Scientist: The target is the REP element-mobilizing transposase RayT from Bacteroidota.

Target sequence: MANTYHQIYIQTIFAVKYRDAVIEKKWSAELFGVIGNLINETNCKTIIVNGVEDHVHCFIGLKPIVSVSDLMQTVKAKSSKYINDHSLIPKRFEWQDGFGVFSYSQSQVDKVYKYIQNQEEHHKKQTFREE

Starting minibinder sequence: DEEEEYMDALFEFFSLLDRVVGMEPSEESIRILEEALSLADEAAAYLRRAIRNADSEEEYANAKQQLTSILKFRRKTAAKLARFRSQ

The two are predicted to dock like this:
């Protein structure tokens, strides 16, 4: 009778096909909510979903038995269908094949969360150019 | 701390990629892409060391997967830089 669970923390990144910058701010939060719900339906934990005009970052508490490849394939397939079914852009939407993945320890979770949370700010790097 | 430097490089790399989305070719966008390549190389160097020092099949597989990911992003960044420089 052994019953040990631990969270596996992963960041995944996937991009719009052709690198088209078509994810508009006026509906991007709706998309990120859809992606988060799709992840939660697999009994993984969505920590945060955010992105910019041409790609999305997901931060996920992954169950050890869930394949990250299968999860991302499902998330990408269903989220692209959502975008097309709701005509969120005037042309057929596709994700680029593949995704990036990075793993983290629990002690790193807050740093990763803050990084993903702050994507839309384009960060402090711009303030240092005037030096 | 080597791991913290890796995370800072990785996060800054993606921050620079976010900044360059939708930018047109310019001295600024080229500089951003050049810096991003340098950061990707720092992250990759760390991951290669992690692969060499791995103590288990799980650690090895995780580091190799992450290296594959950063090299994929590096390749796309380098292609964009080359295209911008040809403008």
């Amino acid at each position: 009778m052994a019953n040990t669970y631990h969270q596996i923390y992963i960041q995944t990144i996937f991009a719009v096909k052709y690198r088209d910058a078509v994810i508009e701010k006026k509906w991007s939060a709706e998309l990120f909510g859809v992606i988060g719900n799709l992840i939660n339906e697999t009994n993984c934990k969505t920590i945060i979903v955010n992105g910019v005009e041409d790609h999305v970052h997901c931060f996920i508490g992954l169950k050890p038995i869930v394949s990250v490849s299968d999860l991302m394939q499902t998330v990408k397939a269903k989220s692209s269908k959502y975008i097309n079914d709701h005509s969120l852009i005037p042309k057929r939407f596709e994700w680029q094949d593949g995704f990036g993945v990075f793993s983290y320890s629990q002690s790193q979770v807050d740093k990763v969360y803050k990084y993903i949370q702050n994507q839309e700010e384009h960060h402090k790097k711009q303030t240092f150019r005037e030096e | 701390d080597e791991e913290e430097e890796y995370m800072d490089a990785l996060f800054e790399f993606f921050s620079l990629l976010d900044r360059v989305v939708g930018m047109e070719p310019s001295e600024e966008s080229i500089r951003i892409l050049e810096e991003a390549l340098s950061l990707a190389d720092e992250a990759a160097a760390y991951l290669r060391r992690a692969i060499r020092n791995a103590d288990s099949e799980e650690e090895y597989a995780n580091a190799k997967q992450q290296l594959t990911s950063i090299l994929k992003f590096r390749r796309k960044t380098a292609a964009k830089l080359a295209r911008f420089r040809s403008q």

Every binding outcome here is a prediction drawn from a modeled complex, so neither structures nor outcomes are measured.

What happens with F11Q in the binder's first helix and Q66Y in its third?

Colleague: Computed binding goes down. The binder's F11 lies against target K111, V112 and Y115. Glutamine keeps Y115 and hydrogen-bonds to target Y104, but lets go of K111 and V112. Binder Y66 preserves the hydrogen bonds to target S103 and spreads across V101 to S103. Lost hydrophobic contact at position 11 is a plausible cost, though either substitution could be responsible. The starting design remains the baseline.

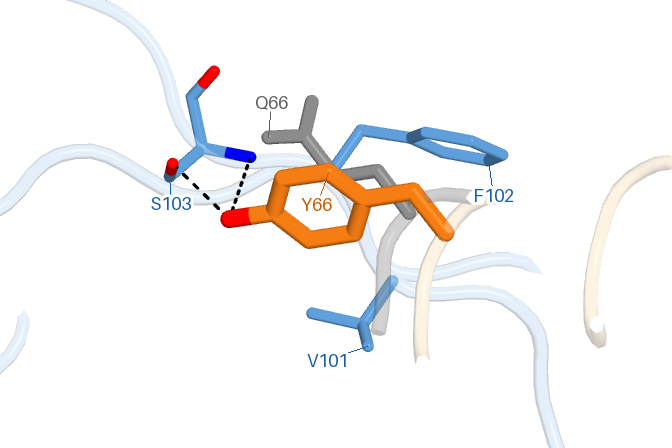
Q66Y beside target V101, F102 and S103, with the old side chain gray, the new one orange and target residues blue. The close-ups each come from a single predicted structure, whose polar contacts are dashed; the description keeps to bonds found in a majority of the models.

Scientist: What about S15K, in the first helix?

Colleague: Predicted binding is about the same. Serine only grazes target Y115, and the longer lysine does no more, so the baseline stays.

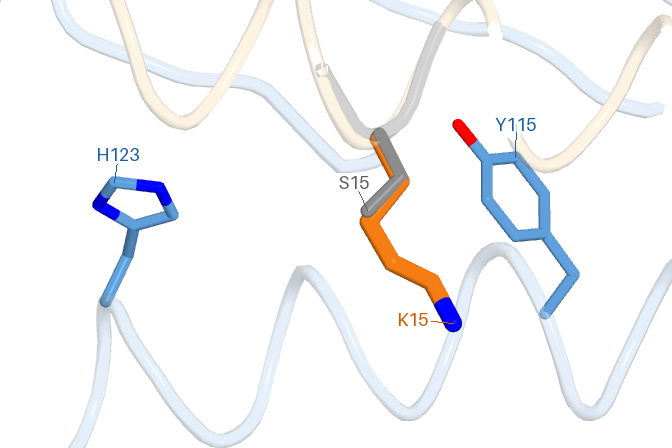
S15K with target Y115 and H123.

Scientist: And E4Q, near the start of that helix?

Colleague: That is predicted to impair binding. The binder's E4 forms a salt bridge with target K111, whereas glutamine hardly reaches it. The two side chains are similar in size, so the negative charge is probably what counts. E4 stays.

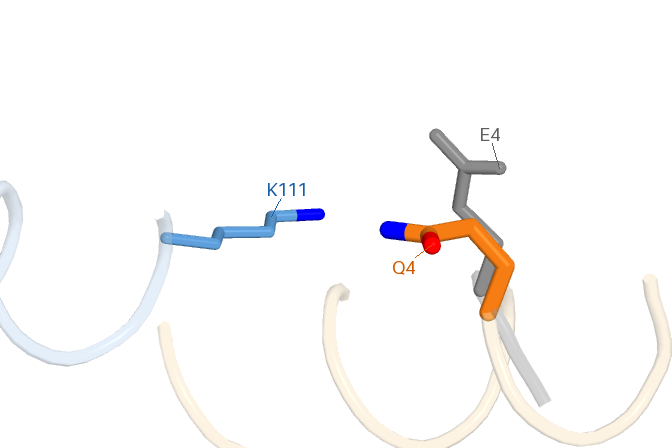
E4Q with target K111.

Scientist: How does a design with E12V in the first helix and K72F in the third fare?

Colleague: It is predicted to bind worse and is set aside. Position 12 has no lasting contact with the target either way. The binder's K72 brushes target F99, and phenylalanine brushes Q96 instead. Elsewhere, hydrogen bonds disappear between binder E3 and target Q108, and between binder Q66 and the backbone of target S103. The effect may be indirect, and the local contacts don't explain it.

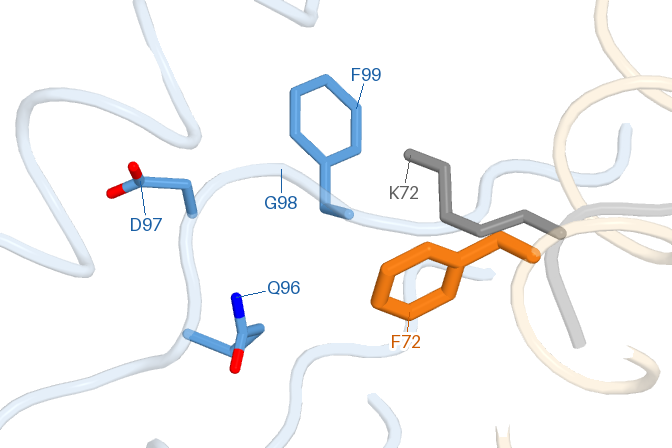
K72F with target Q96, D97, G98 and F99.

Scientist: What do E3P and D18N do, at opposite ends of the first helix?

Colleague: Predicted binding is weaker, and the pair is dropped. In the baseline, binder E3 hydrogen-bonds to target Q108, while D18 rests against V52 and hydrogen-bonds to H55 and Q119. Proline cannot make that side-chain bond, and asparagine removes a charge. The variant has no reliable modeled position on the target, so its contacts are unknown.

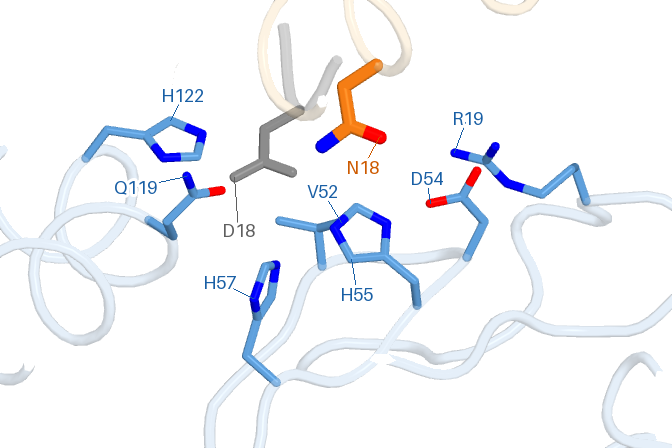
D18N with target R19, V52, D54, H55, H57, Q119 and H122.

Scientist: And E3L by itself?

Colleague: Computed binding goes down sharply, again without a trustworthy arrangement of the complex. Like proline, leucine has no polar group to offer target Q108. That suggests the glutamate's hydrogen bond or charge matters, although one bond hardly explains so large a drop. The baseline keeps E3.

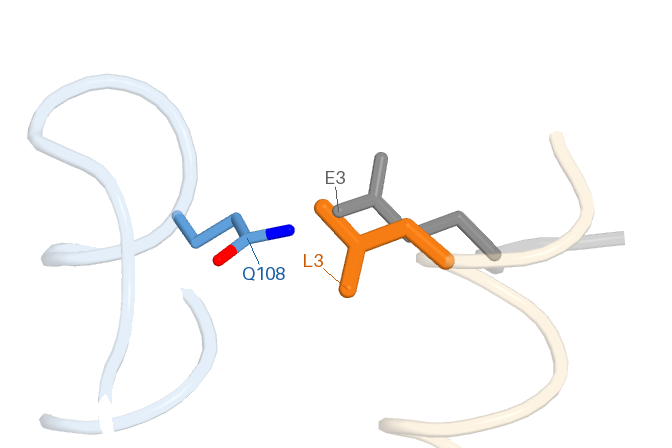
E3L with target Q108, the variant overlaid on the baseline's pose.

Scientist: Suppose M7F in the first helix is combined with Q66K in the third.

Colleague: That design is predicted to bind much more weakly and is not kept. The binder's M7 nestles among target Y104, Q108 and K111, and Q66 touches F102 and hydrogen-bonds to S103. A rigid ring or an added positive charge might disturb these sites, but the variant's placement is too uncertain to tell.

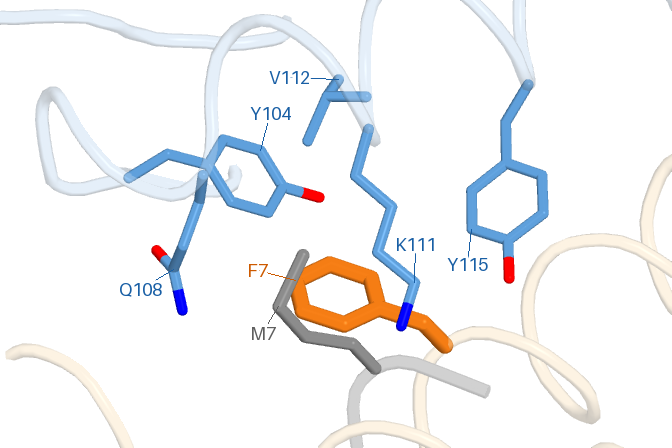
M7F with target Y104, Q108, K111, V112 and Y115.

Scientist: What about the neighbors K72R and F73L, in the third helix?

Colleague: Together they are predicted to improve binding. Where lysine only skims target F99, arginine hydrogen-bonds to the backbone of D97 in a target loop. Its guanidinium group is well suited to reaching a backbone carbonyl. Position 73 switches partners, from target I13 with phenylalanine to F102 with the smaller leucine. Either change could supply the gain, and both enter the new baseline.

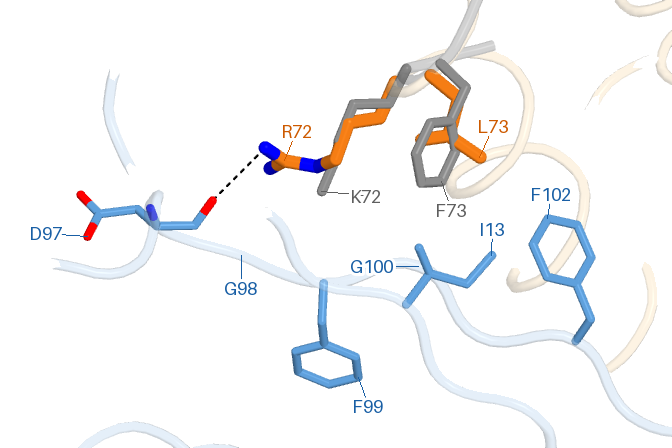
F73L and K72R with target I13, D97, G98, F99, G100 and F102.

Scientist: How does F11M do in the first helix?

Colleague: Computed binding goes up. In this baseline, binder F11 contacts target Y104, K111, V112 and Y115. Methionine retains all but K111, and the neighboring binder L10 now reaches Y104. A flexible hydrophobic chain may fit this patch better than a ring. The glutamine tried earlier is flexible too, but it is polar and loses V112. M11 is carried forward.

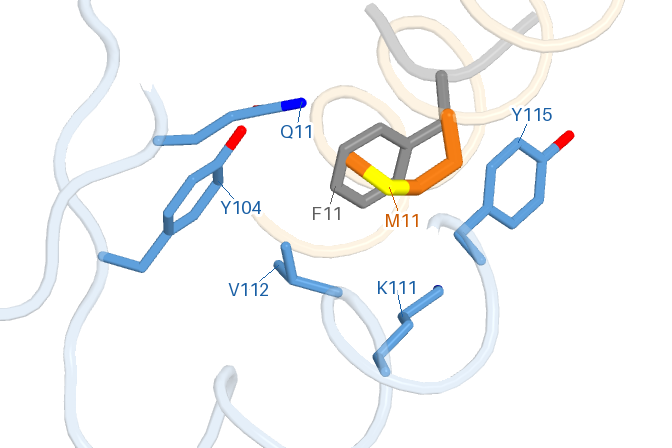
F11M with target Q11, Y104, K111, V112 and Y115.

Scientist: And M7F with L10K, about a helical turn apart?

Colleague: The pair is predicted to bind worse. Binder F7 keeps methionine's partners and adds target V112. K10 lies along F102 and Y104, as leucine does, and adds a hydrogen bond to Y104. However, binder E3 loses its bond to target Q108, and Q66 loses its bond to the S103 backbone. The ring may shift the helix, or the charge may be costly in an aromatic patch. The baseline is unchanged.

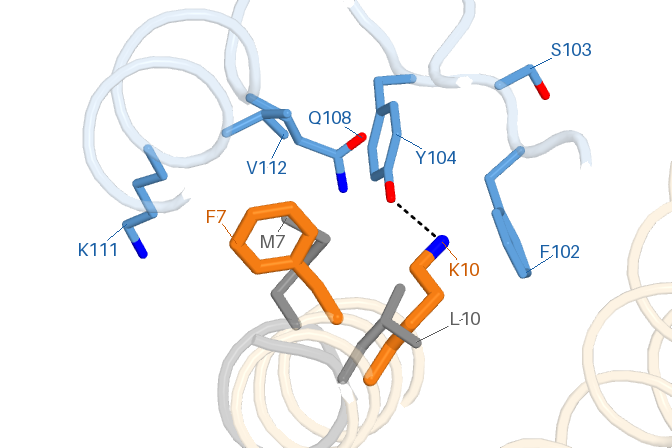
M7F and L10K with target F102, S103, Y104, Q108, K111 and V112.

Scientist: What if S15K comes with Q66S in the third helix?

Colleague: This design is predicted to bind more tightly and becomes the baseline. Binder K15 now lies against target Y115, which serine scarcely touches. S66 gives up glutamine's bond to the side chain of target S103 but keeps the backbone bond and the F102 contact. Binder N62 also gains contact with S103, and Q65 hydrogen-bonds to it, perhaps because the small serine leaves room. S15K alone makes little difference earlier, which hints at Q66S, but that baseline differs, so the credit is uncertain.

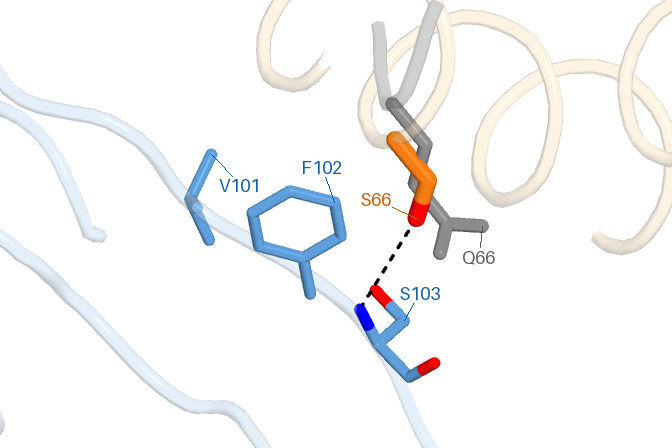
Q66S with target V101, F102 and S103.

Scientist: What does E58D do in the third helix?

Colleague: Computed binding is essentially unchanged. Glutamate makes only glancing contact with target H6, and the shorter aspartate has no persistent partner. The position seems peripheral, and E58 stays.

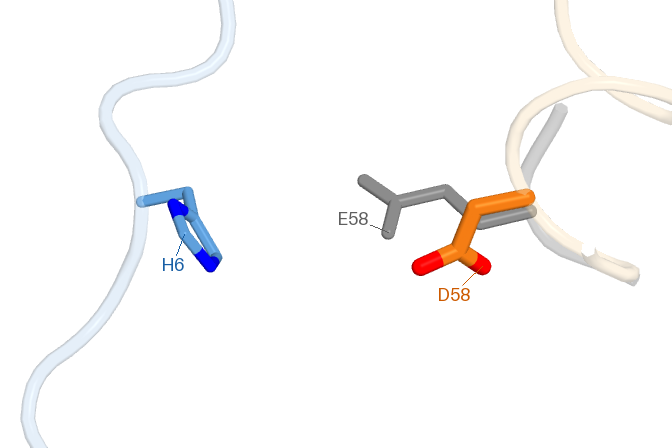
E58D with target H6.

Scientist: How about M11K and F14I, both in the first helix?

Colleague: Predicted binding is far weaker, so neither is adopted. Binder M11 sits against target Y104, K111, V112 and Y115. F14 spans target Q11, I13, H57, F102 and Y115, and its backbone hydrogen-bonds to Y115. Lysine would bring positive charge close to K111, and isoleucine would cover less surface than the ring. Those are inferences, since the variant cannot be placed with confidence.

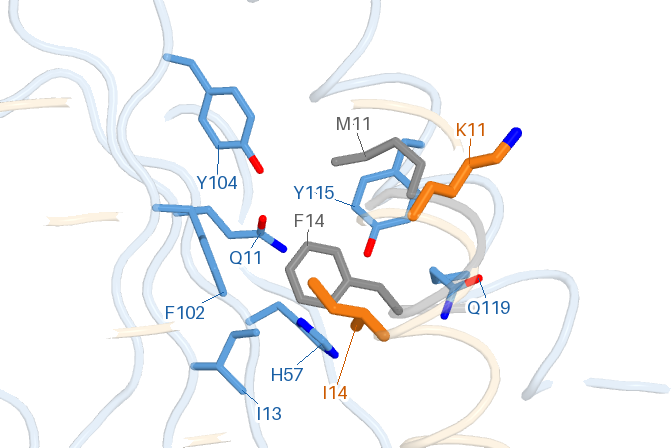
F14I and M11K with target Q11, I13, H57, F102, Y104, Y115 and Q119.

Scientist: And M7L in the first helix with I70M in the third?

Colleague: They are predicted to impair binding, leaving the baseline as it is. Binder L7 meets the same target residues as methionine, Y104, Q108 and K111, and M70 touches F102 just as isoleucine does. The contacts don't account for the loss, though side-chain shape may matter.

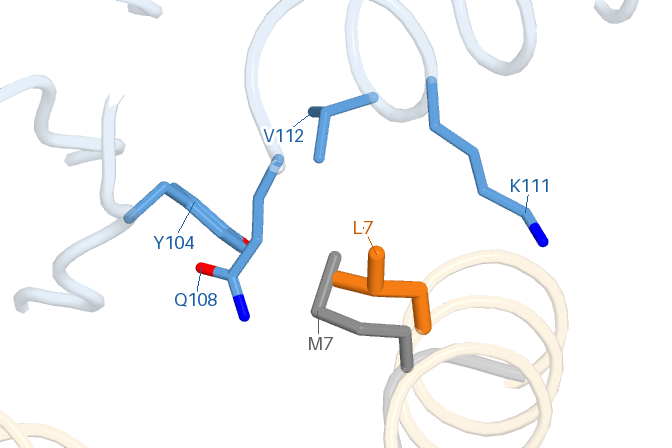
M7L with target Y104, Q108, K111 and V112.

Scientist: What comes of L10F and L17Q in the first helix?

Colleague: Computed binding goes down steeply, and no dependable complex emerges. Binder L10 fits against target F102 and Y104, where a ring might be too bulky. L17 makes no regular target contact, but a polar replacement could unsettle the binder's own fold. The two effects can't be separated, and both leucines stay.

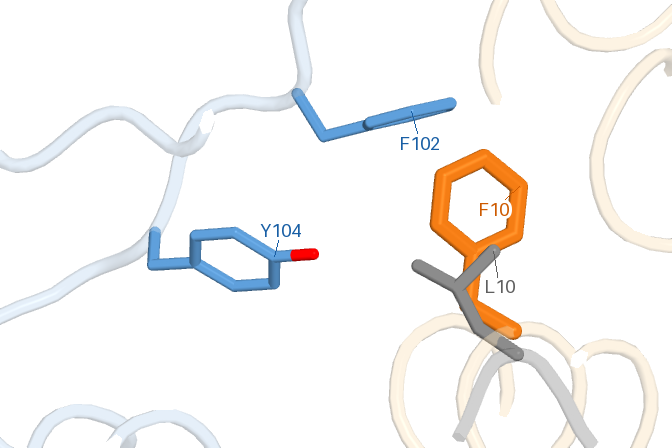
L10F with target F102 and Y104.

Scientist: And the binder substitutions R19N, in the first helix, and E58D?

Colleague: Predicted binding holds about level, so the baseline stands. The binder's R19 only skims target H122, asparagine skims H122 and H123, and D58 again loses the faint contact with H6. Since E58D alone changes little, position 19 appears tolerant too.

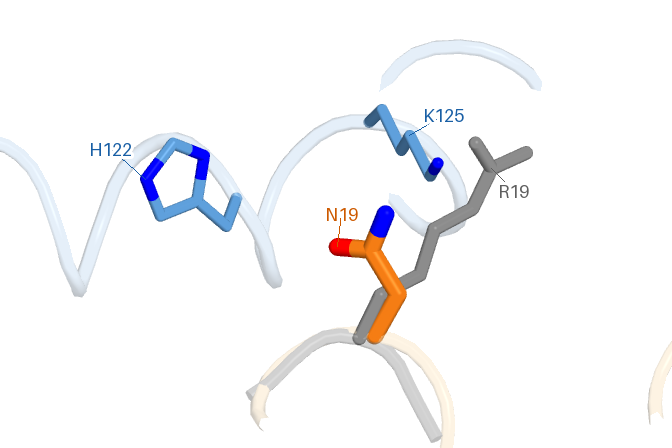
R19N with target H122 and K125.

Scientist: Which design is best overall?

Colleague: The one carrying F11M, S15K, Q66S, K72R and F73L. It is predicted to bind far better than the starting design, and its interface is modeled with confidence.

Final sequence: DEEEEYMDALMEFFKLLDRVVGMEPSEESIRILEEALSLADEAAAYLRRAIRNADSEEEYANAKQSLTSILRLRRKTAAKLARFRSQ

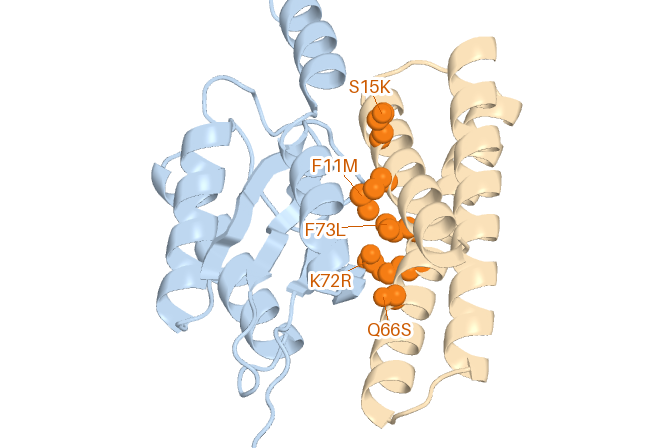
The whole final complex, with the target pale blue, the binder pale orange and side chains that differ from the start as orange spheres.

Scientist: What does this target want from a binder?

Colleague: The predictions favor a hydrophobic stripe on the binder's first helix, with M7, L10, M11 and F14 covering target F102, Y104, V112 and Y115. Methionine is preferred to phenylalanine at position 11. Acidic residues flank the stripe: binder E3 bonds to target Q108, E4 and D8 pair with K111, and D18 bonds to H55, Y115 and Q119. Binder K15 also rests on Y115.

On the third helix, they favor small polar S66 and S69, which hydrogen-bond to the backbone of the target strand at S103 and V101, supported by N62 and Q65. Aliphatic I70 and L73 meet target F102, while R72 and K76 bond to the target loop at D97 and Q96.

The clearest things to avoid are a nonpolar residue at binder position 3 and loss of the charge at position 4. Designs with polar or charged residues at 10 or 11, rings at 7 or 10, or isoleucine at 14 are also predicted to bind worse, though each includes a second substitution. Binder positions 19 and 58 make little predicted difference with the residues tried.